The starting design is a helical minibinder of 91 residues, set against a biotin/lipoyl-binding carrier protein from Actinomycetes.

Target sequence: MAARERVSHRYAAKRNPTSKETGMSDEIRAEMVANVWKITTEVGAEVSEGDTLVILESMKMEIPVVAESEGTVSRIAVNEGDVVQEGDLIAVIG

Starting binder: SMSREEKLRAIAERAVELAYEEGGGEMTDEIAEEIIEEGLELGLSDKEIVLSLLKYFLEEVDSPPMAIDLRKFVSREDPELAREVLEAFNQ

Co-folded model of the target and the binder:
């Protein structure tokens, strides 16, 4: 009983995506706990939407982290071998 | 009456069925929400539902994309549950 009420409330209340508008920069953040397996870009690289920046690993799956907009990679906030948590900064475009 | 294991299997099979019938092969947010709610209605806990789904997607269906979809949904909606499930999966 209590668990059902708690879960229904959590899921029903959370769908409010803030669109990432055309700003001066775009922050790319981890969406789950994972290990940083490969960094496939570098600061100064020009990227397009969908280009892979980093590959994460979790549950033995490879999880590509991709650019959400075009621009220049201005920062890479992680190192190979790091563990990231949901919400952690991975990279900045622009 | 169905055992806990039979309920978990039925929910997982239904999740895959919905993904193909309604999600284009994807575990959409709407499907994940529906499936978790159905499991809760059967008296299962959220942790065992999600863990069972992940194992089914990876071990029976061999679909990393469905597992990743579910992981993203749970991590966004209930980060503590997401961490508990990951820990349990790696045991």
């Amino acid at each position: 009983m209590a668990a059902r009420e708690r879960v229904s409330h959590r899921y029903a209340a959370k769908r409010n995506p803030t669109s990432k508008e055309t700003g001066m920069s775009d922050e790319i953040r981890a969406e789950m706990v994972a290990n940083v397996w490969k960094i496939t870009t570098e600061v100064g690289a020009e990227v397009s939407e969908g280009d892979t920046l980093v590959i994460l690993e979790s549950m033995k799956m490879e999880i590509p982290v991709v650019a959400e907009s075009e621009g220049t990679v201005s920062r890479i906030a992680v190192n190979e071998g790091d563990v990231v948590q949901e919400g952690d900064l991975i990279a900045v475009i622009g | 009456s169905m055992s806990r294991e039979e309920k978990l299997r039925a929910i997982a099979e239904r999740a895959v069925e919905l993904a193909y019938e309604e999600g284009g092969g994807e575990m959409t947010d709407e499907i994940a929400e529906e499936i978790i709610e159905e499991g809760l209605e059967l008296g299962l806990s959220d942790k065992e539902i999600v863990l069972s789904l992940l194992k089914y997607f990876l071990e029976e269906v061999d679909s990393p994309p469905m597992a990743i979809d579910l992981r993203k949904f749970v991590s966004r909606e209930d980060p503590e549950l997401a961490r508990e499930v990951l820990e349990a999966f790696n045991q």

All structures here are predicted, and every change in binding is computed from them rather than measured.

The binder's third, fourth and fifth helices cover a nonpolar patch formed by the target's Met32, Val33 and Met59, in loops, and Met61, in a strand. Elsewhere, helix 2 rests on target Tyr11, and binder Asp46 pairs with target Arg10. Each candidate alters the best binder so far, called the parent sequence. Residues belong to the binder unless assigned to the target.

## Positions 83 and 86

Gain, loss or no change from glutamine in place of Arg83 and asparagine in place of Leu86?

A large predicted loss. In helix 5, Leu86 lies against target Val33 and Met59, while Arg83 has no steady partner. The candidate cannot be placed reliably on the target, so neither substitution can be singled out.

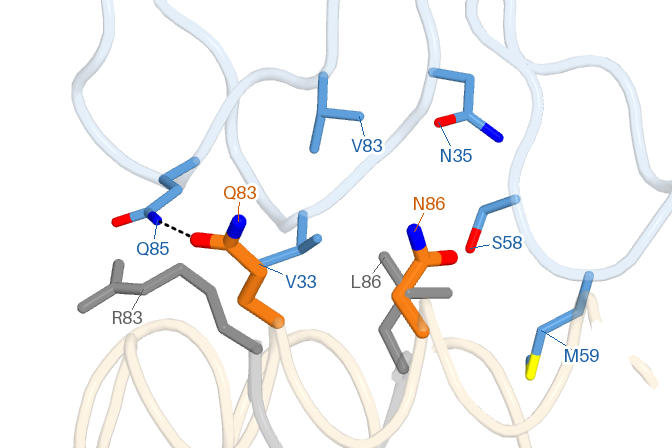
Gln83 and Asn86 near target Val33, Asn35, Met59 and Gln85, with old side chains gray, new ones orange and target residues blue. These views use one predicted model apiece and draw its polar contacts as dashes; a bond that most other predictions lack is treated as absent in the text.

## Positions 71 and 76

Is tryptophan in place of Arg71, with asparagine in place of Arg76, an improvement or a regression?

A large computed regression. In helix 4, Arg71 contacts target Met32 and Met59 and hydrogen-bonds to the target's Ser58 and Val33 backbone, while Arg76 grazes target Glu86. No dependable binding arrangement emerges, perhaps because a rigid indole fits poorly between the methionines.

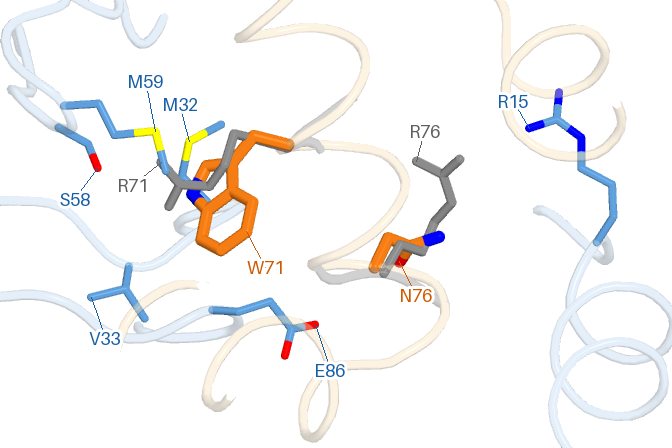
The Trp71 and Asn76 substitutions, with target Met32, Val33, Met59 and Glu86.

## Positions 86 and 89

Weaker or stronger: the binder with phenylalanine in place of Leu86 and valine in place of Phe89?

Much weaker, by prediction. Both original helix 5 residues press against target Met59, and the candidate finds no convincing fit. The replacements are still nonpolar, which suggests that shape matters as well as hydrophobicity.

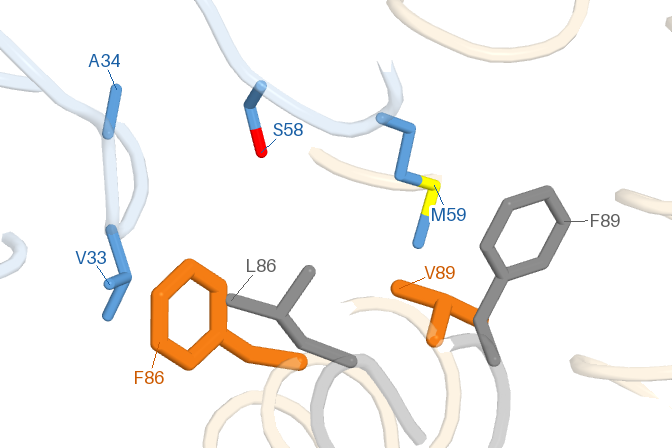
The Phe86 and Val89 substitutions, with target Val33 and Met59.

## Positions 37 and 72

Is binding worse with glutamine in place of Glu37 and histidine in place of Lys72?

Yes, far worse as modelled. Glu37, in helix 2, only brushes target Val7 and Tyr11, whereas Lys72 lies along target Met32 and forms a salt bridge with target Glu31. The candidate's placement is uncertain, but a shorter, mostly neutral histidine probably cannot maintain that bridge.

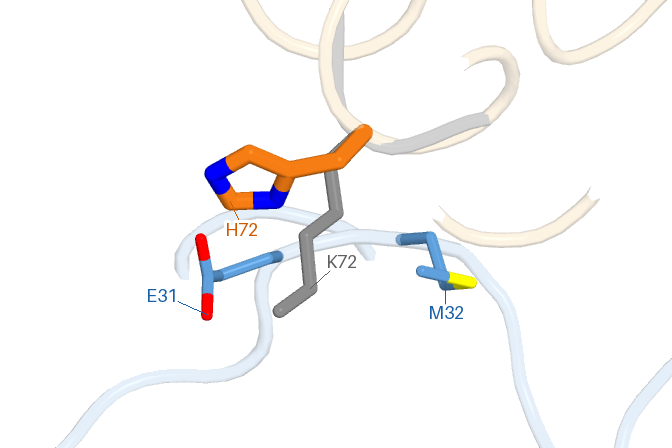
Histidine in place of Lys72, with target Glu31 and Met32.

## Positions 71 and 89

How does binding respond to tyrosine in place of Arg71 and tryptophan in place of Phe89?

It is predicted to suffer. Tyr71 touches target Met32, Val33 and Met59 without arginine's hydrogen bonds, and Trp89 reaches target Lys60 as well as Met59. The binder shifts, gaining a hydrogen bond from Ser75 to the target's Val33 backbone, but Ala67 leaves target Met61 and Ile68 leaves target Ile63. The gains apparently fail to cover the losses.

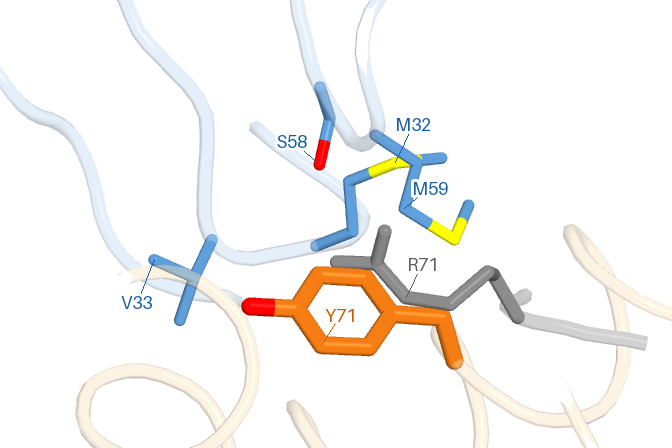
Tyrosine in place of Arg71, with target Met32, Val33, Ser58 and Met59.

## Positions 29 and 40

Gain, loss or no change from glutamate in place of both Asp29 and Leu40?

Essentially no predicted change, and the parent sequence stays. Neither original helix 2 residue holds the target steadily. After a shift, Glu40 skims target Met1 and Glu33 meets target Arg4, peripheral contacts that seem to add little.

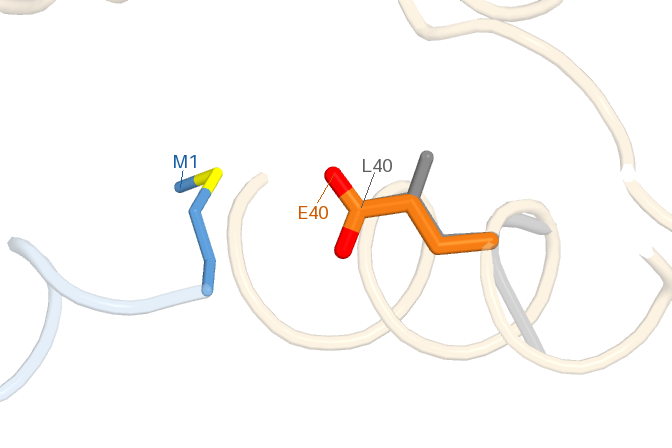
Glutamate in place of Leu40, with target Met1.

## Positions 68 and 83

Is alanine in place of Ile68, with isoleucine in place of Arg83, an improvement or a regression?

A steep regression in predicted binding. Ile68, in helix 4, rests on target Met61 and Ile63, while Arg83 makes no lasting contact. No trustworthy complex results, plausibly because alanine's methyl group is too small to cover that surface.

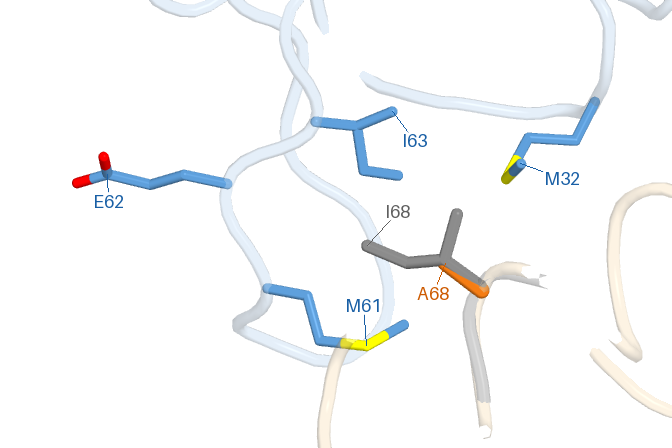
Alanine in place of Ile68, with target Met61 and Ile63.

## Positions 34 and 71

Weaker or stronger: the binder with arginine in place of Glu34 and methionine in place of Arg71?

Much stronger as computed, and both substitutions enter the parent sequence. Position 34, in helix 2, has no steady contact before or after. Met71 gives up arginine's hydrogen bonds and nestles among target Met32, Val33 and Met59. As the binder shifts, Ala67 moves from target Met61 to Met59, Ile68 leaves target Ile63, Ser75 hydrogen-bonds to the target's Val33 backbone, and Arg76 settles against target Glu86.

A flexible, uncharged chain probably suits this greasy site, where burying a charge is costly. Tyrosine reaches the same partners, so methionine may simply fit better, though neither is tested alone.

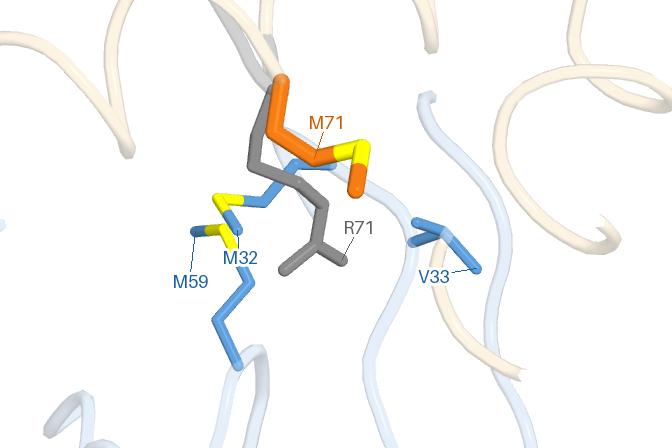
Methionine in place of Arg71, with target Met32, Val33 and Met59.

## Positions 64 and 86

Is binding worse with histidine in place of Pro64 and isoleucine in place of Leu86?

Yes, it is expected to be far worse. His64, in helix 4, retains proline's contact with target Met61. Leu86 now spans target Val33, Ser58 and Met59, but Ile86 keeps only the valine. The binder also moves, parting Ala67 from target Met59 and Met71 from target Val33. Looser central packing is a likely cause.

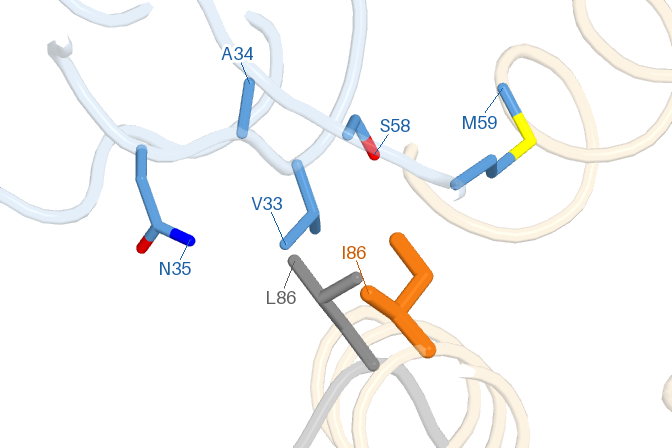
Isoleucine in place of Leu86, with target Val33, Ser58 and Met59.

## Positions 72 and 76

What happens to binding with alanine in place of Lys72 and methionine in place of Arg76?

Predicted binding is badly impaired. Ala72 touches target Arg10 instead of bridging to target Glu31, and Met76 scarcely reaches target Glu86. The binder slides, and Ser75's hydrogen bond is among the contacts lost. Removing positive charges beside these glutamates plausibly unseats helix 4.

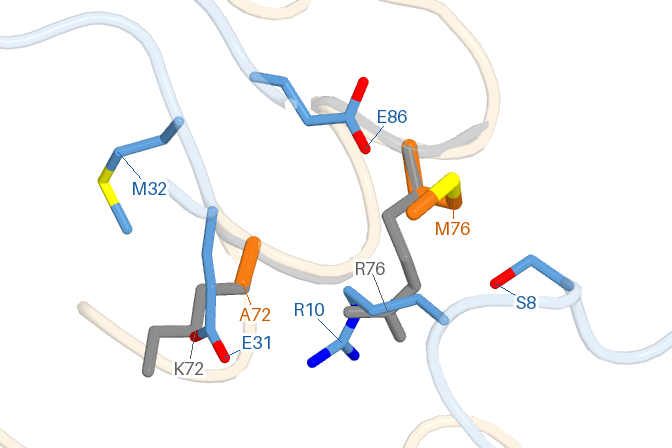
The Ala72 and Met76 substitutions, with target Arg10, Glu31 and Glu86.

## Positions 86 and 90

Gain, loss or no change from tryptophan in place of Leu86 and glutamine in place of Asn90?

A large computed loss. Trp86 spreads over target Val33, Ala34, Asn35 and Val83 and hydrogen-bonds to target Ser58, while position 90 stays marginal. Position 86 loses target Met59 and Ala82 loses target Val33, but the contacts do not readily explain so large a drop.

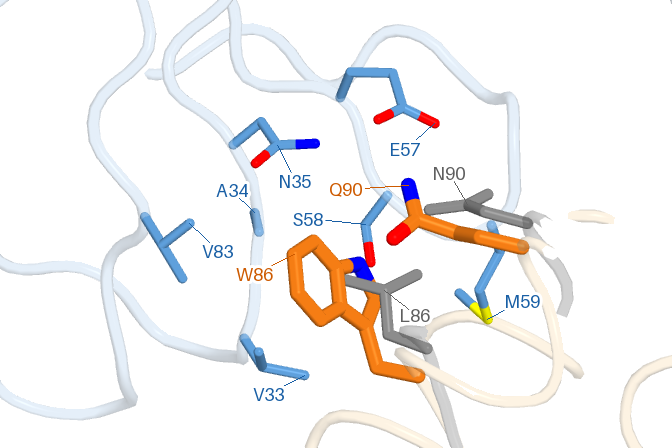
The Trp86 and Gln90 substitutions, with target Val33, Asn35, Glu57 and Ser58.

## Positions 75 and 89

Is phenylalanine in place of Ser75, with isoleucine in place of Phe89, an improvement or a regression?

A severe modelled regression. Ser75 sits against target Met32 and bonds to the target's Val33 backbone, while Phe89 covers target Met59 and Lys60. No credible fit remains. A phenyl ring cannot replace serine's hydroxyl and may crowd the loop, and isoleucine offers less surface at 89.

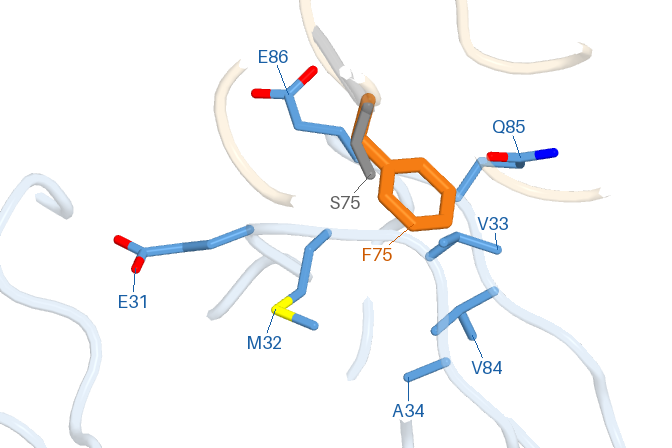
Phenylalanine in place of Ser75, with target Met32 and Val33.

## Positions 75 and 89 revisited

Weaker or stronger: the binder with valine in place of Ser75 and tyrosine in place of Phe89?

Much weaker, the prediction says. These milder substitutions also leave the complex unresolved. Tyrosine preserves the ring that meets target Met59, which casts suspicion on losing serine beside target Val33, although tyrosine's added hydroxyl could also interfere.

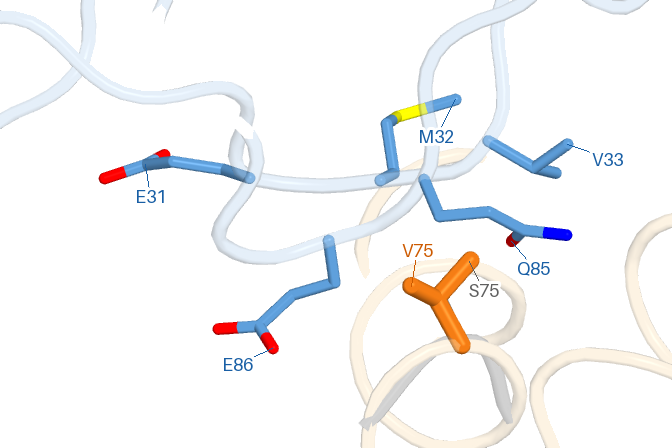
Valine in place of Ser75, with target Met32 and Val33.

## Positions 65 and 72

Is binding worse with valine in place of Pro65 and tyrosine in place of Lys72?

Yes, computed binding is far worse. Tyr72 still contacts target Glu31 and Met32 but forms no salt bridge, and Met71 loses target Val33. The missing charge is a likely reason. Position 65 has no steady partner either way, though replacing proline could affect helix 4.

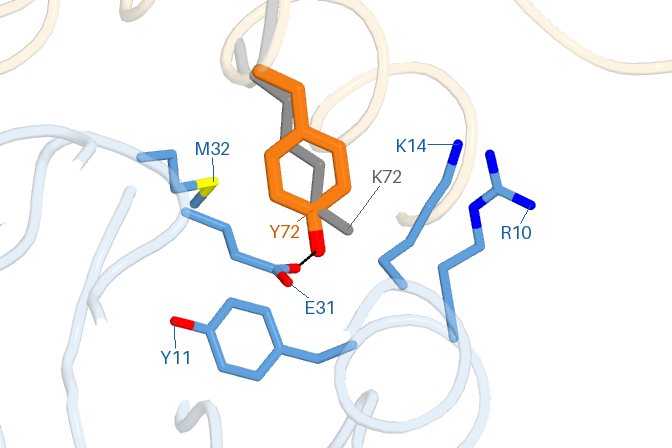
Tyrosine in place of Lys72, with target Glu31 and Met32.

## Positions 76 and 82

How does binding fare with methionine in place of Arg76 and isoleucine in place of Ala82?

It is predicted to fall sharply. Arg76 leans on target Glu86, and Ala82, in helix 5, on target Val33. The candidate has no reliable placement, perhaps because methionine removes a helpful charge, isoleucine overfills a tight space, or both.

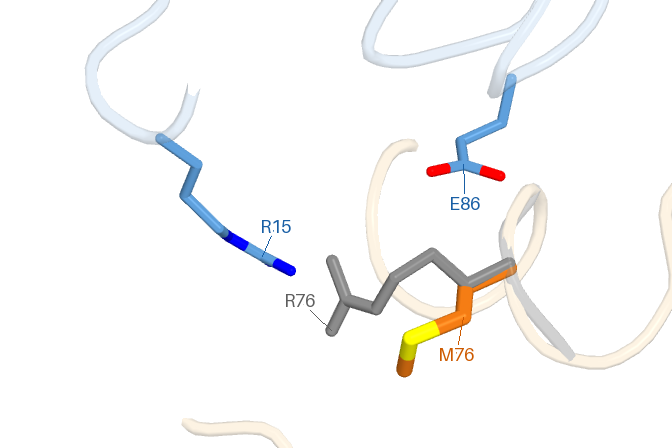
Methionine in place of Arg76, with target Arg15 and Glu86.

## Positions 83 and 86 revisited

Gain, loss or no change from leucine in place of Arg83 and asparagine in place of Leu86?

A predicted gain, and both substitutions are kept. Leu83 rests against target Gln85, which arginine only grazes. Asn86 gives up target Ser58 and Met59, keeps target Val33 and hydrogen-bonds to target Asn35. With the accompanying shift, Leu58 reaches target Met59 and Phe89 leaves target Lys60.

An amide seems to suit this polar edge of the patch. Yet Asn86 also appears in the first candidate's large predicted loss, so its value probably depends on context, such as Leu83 or Met71.

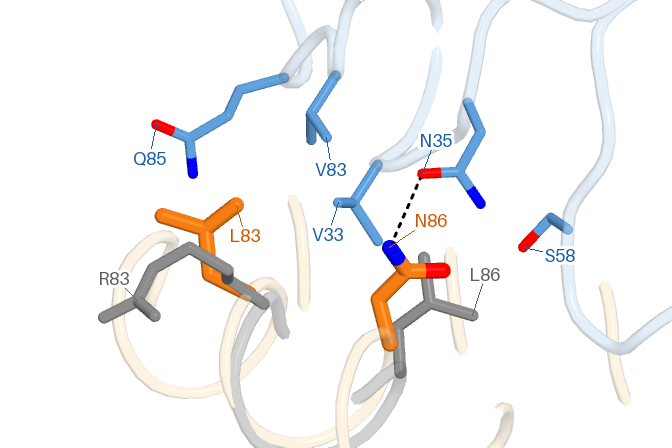
The Leu83 and Asn86 substitutions, with target Val33, Asn35 and Gln85.

## What the target favors

The best design carries Arg34, Met71, Leu83 and Asn86. Its interface is modelled with confidence, and it is predicted to bind far better than the start.

Final binder: SMSREEKLRAIAERAVELAYEEGGGEMTDEIAERIIEEGLELGLSDKEIVLSLLKYFLEEVDSPPMAIDLMKFVSREDPELALEVNEAFNQ

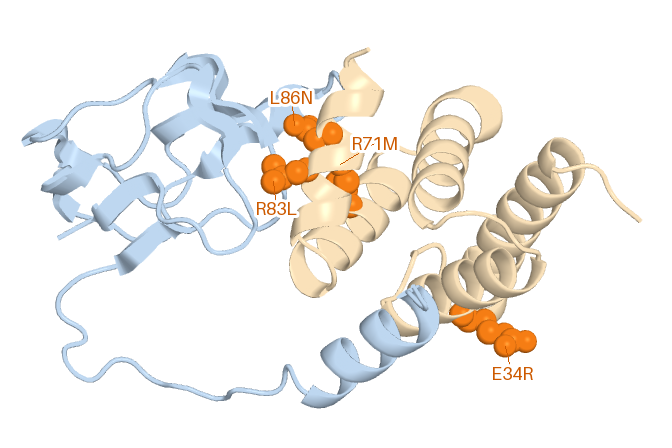
The final complex, with the target pale blue, the binder pale orange and side chains that differ from the start as orange spheres.

The predictions favor nonpolar cover for the target's methionines and Val33, with flexible Met71 at the center, surrounded by Leu54, Leu58, Pro64, Ala67, Ile68, Ala82 and Phe89. At the rim they favor positive Lys72 and Arg76 facing target Glu31 and Glu86, and a small hydrogen-bonding serine at 75. In that setting, they also favor leucine at 83 against target Gln85, together with asparagine at 86 bonding to target Asn35.

Because the substitutions come in pairs, each individual preference is an inference. The predictions argue against aromatic rings at 71 or 86, neutral residues at 72 or 76, added bulk at 75 or 82, shortening Ile68 and replacing Phe89.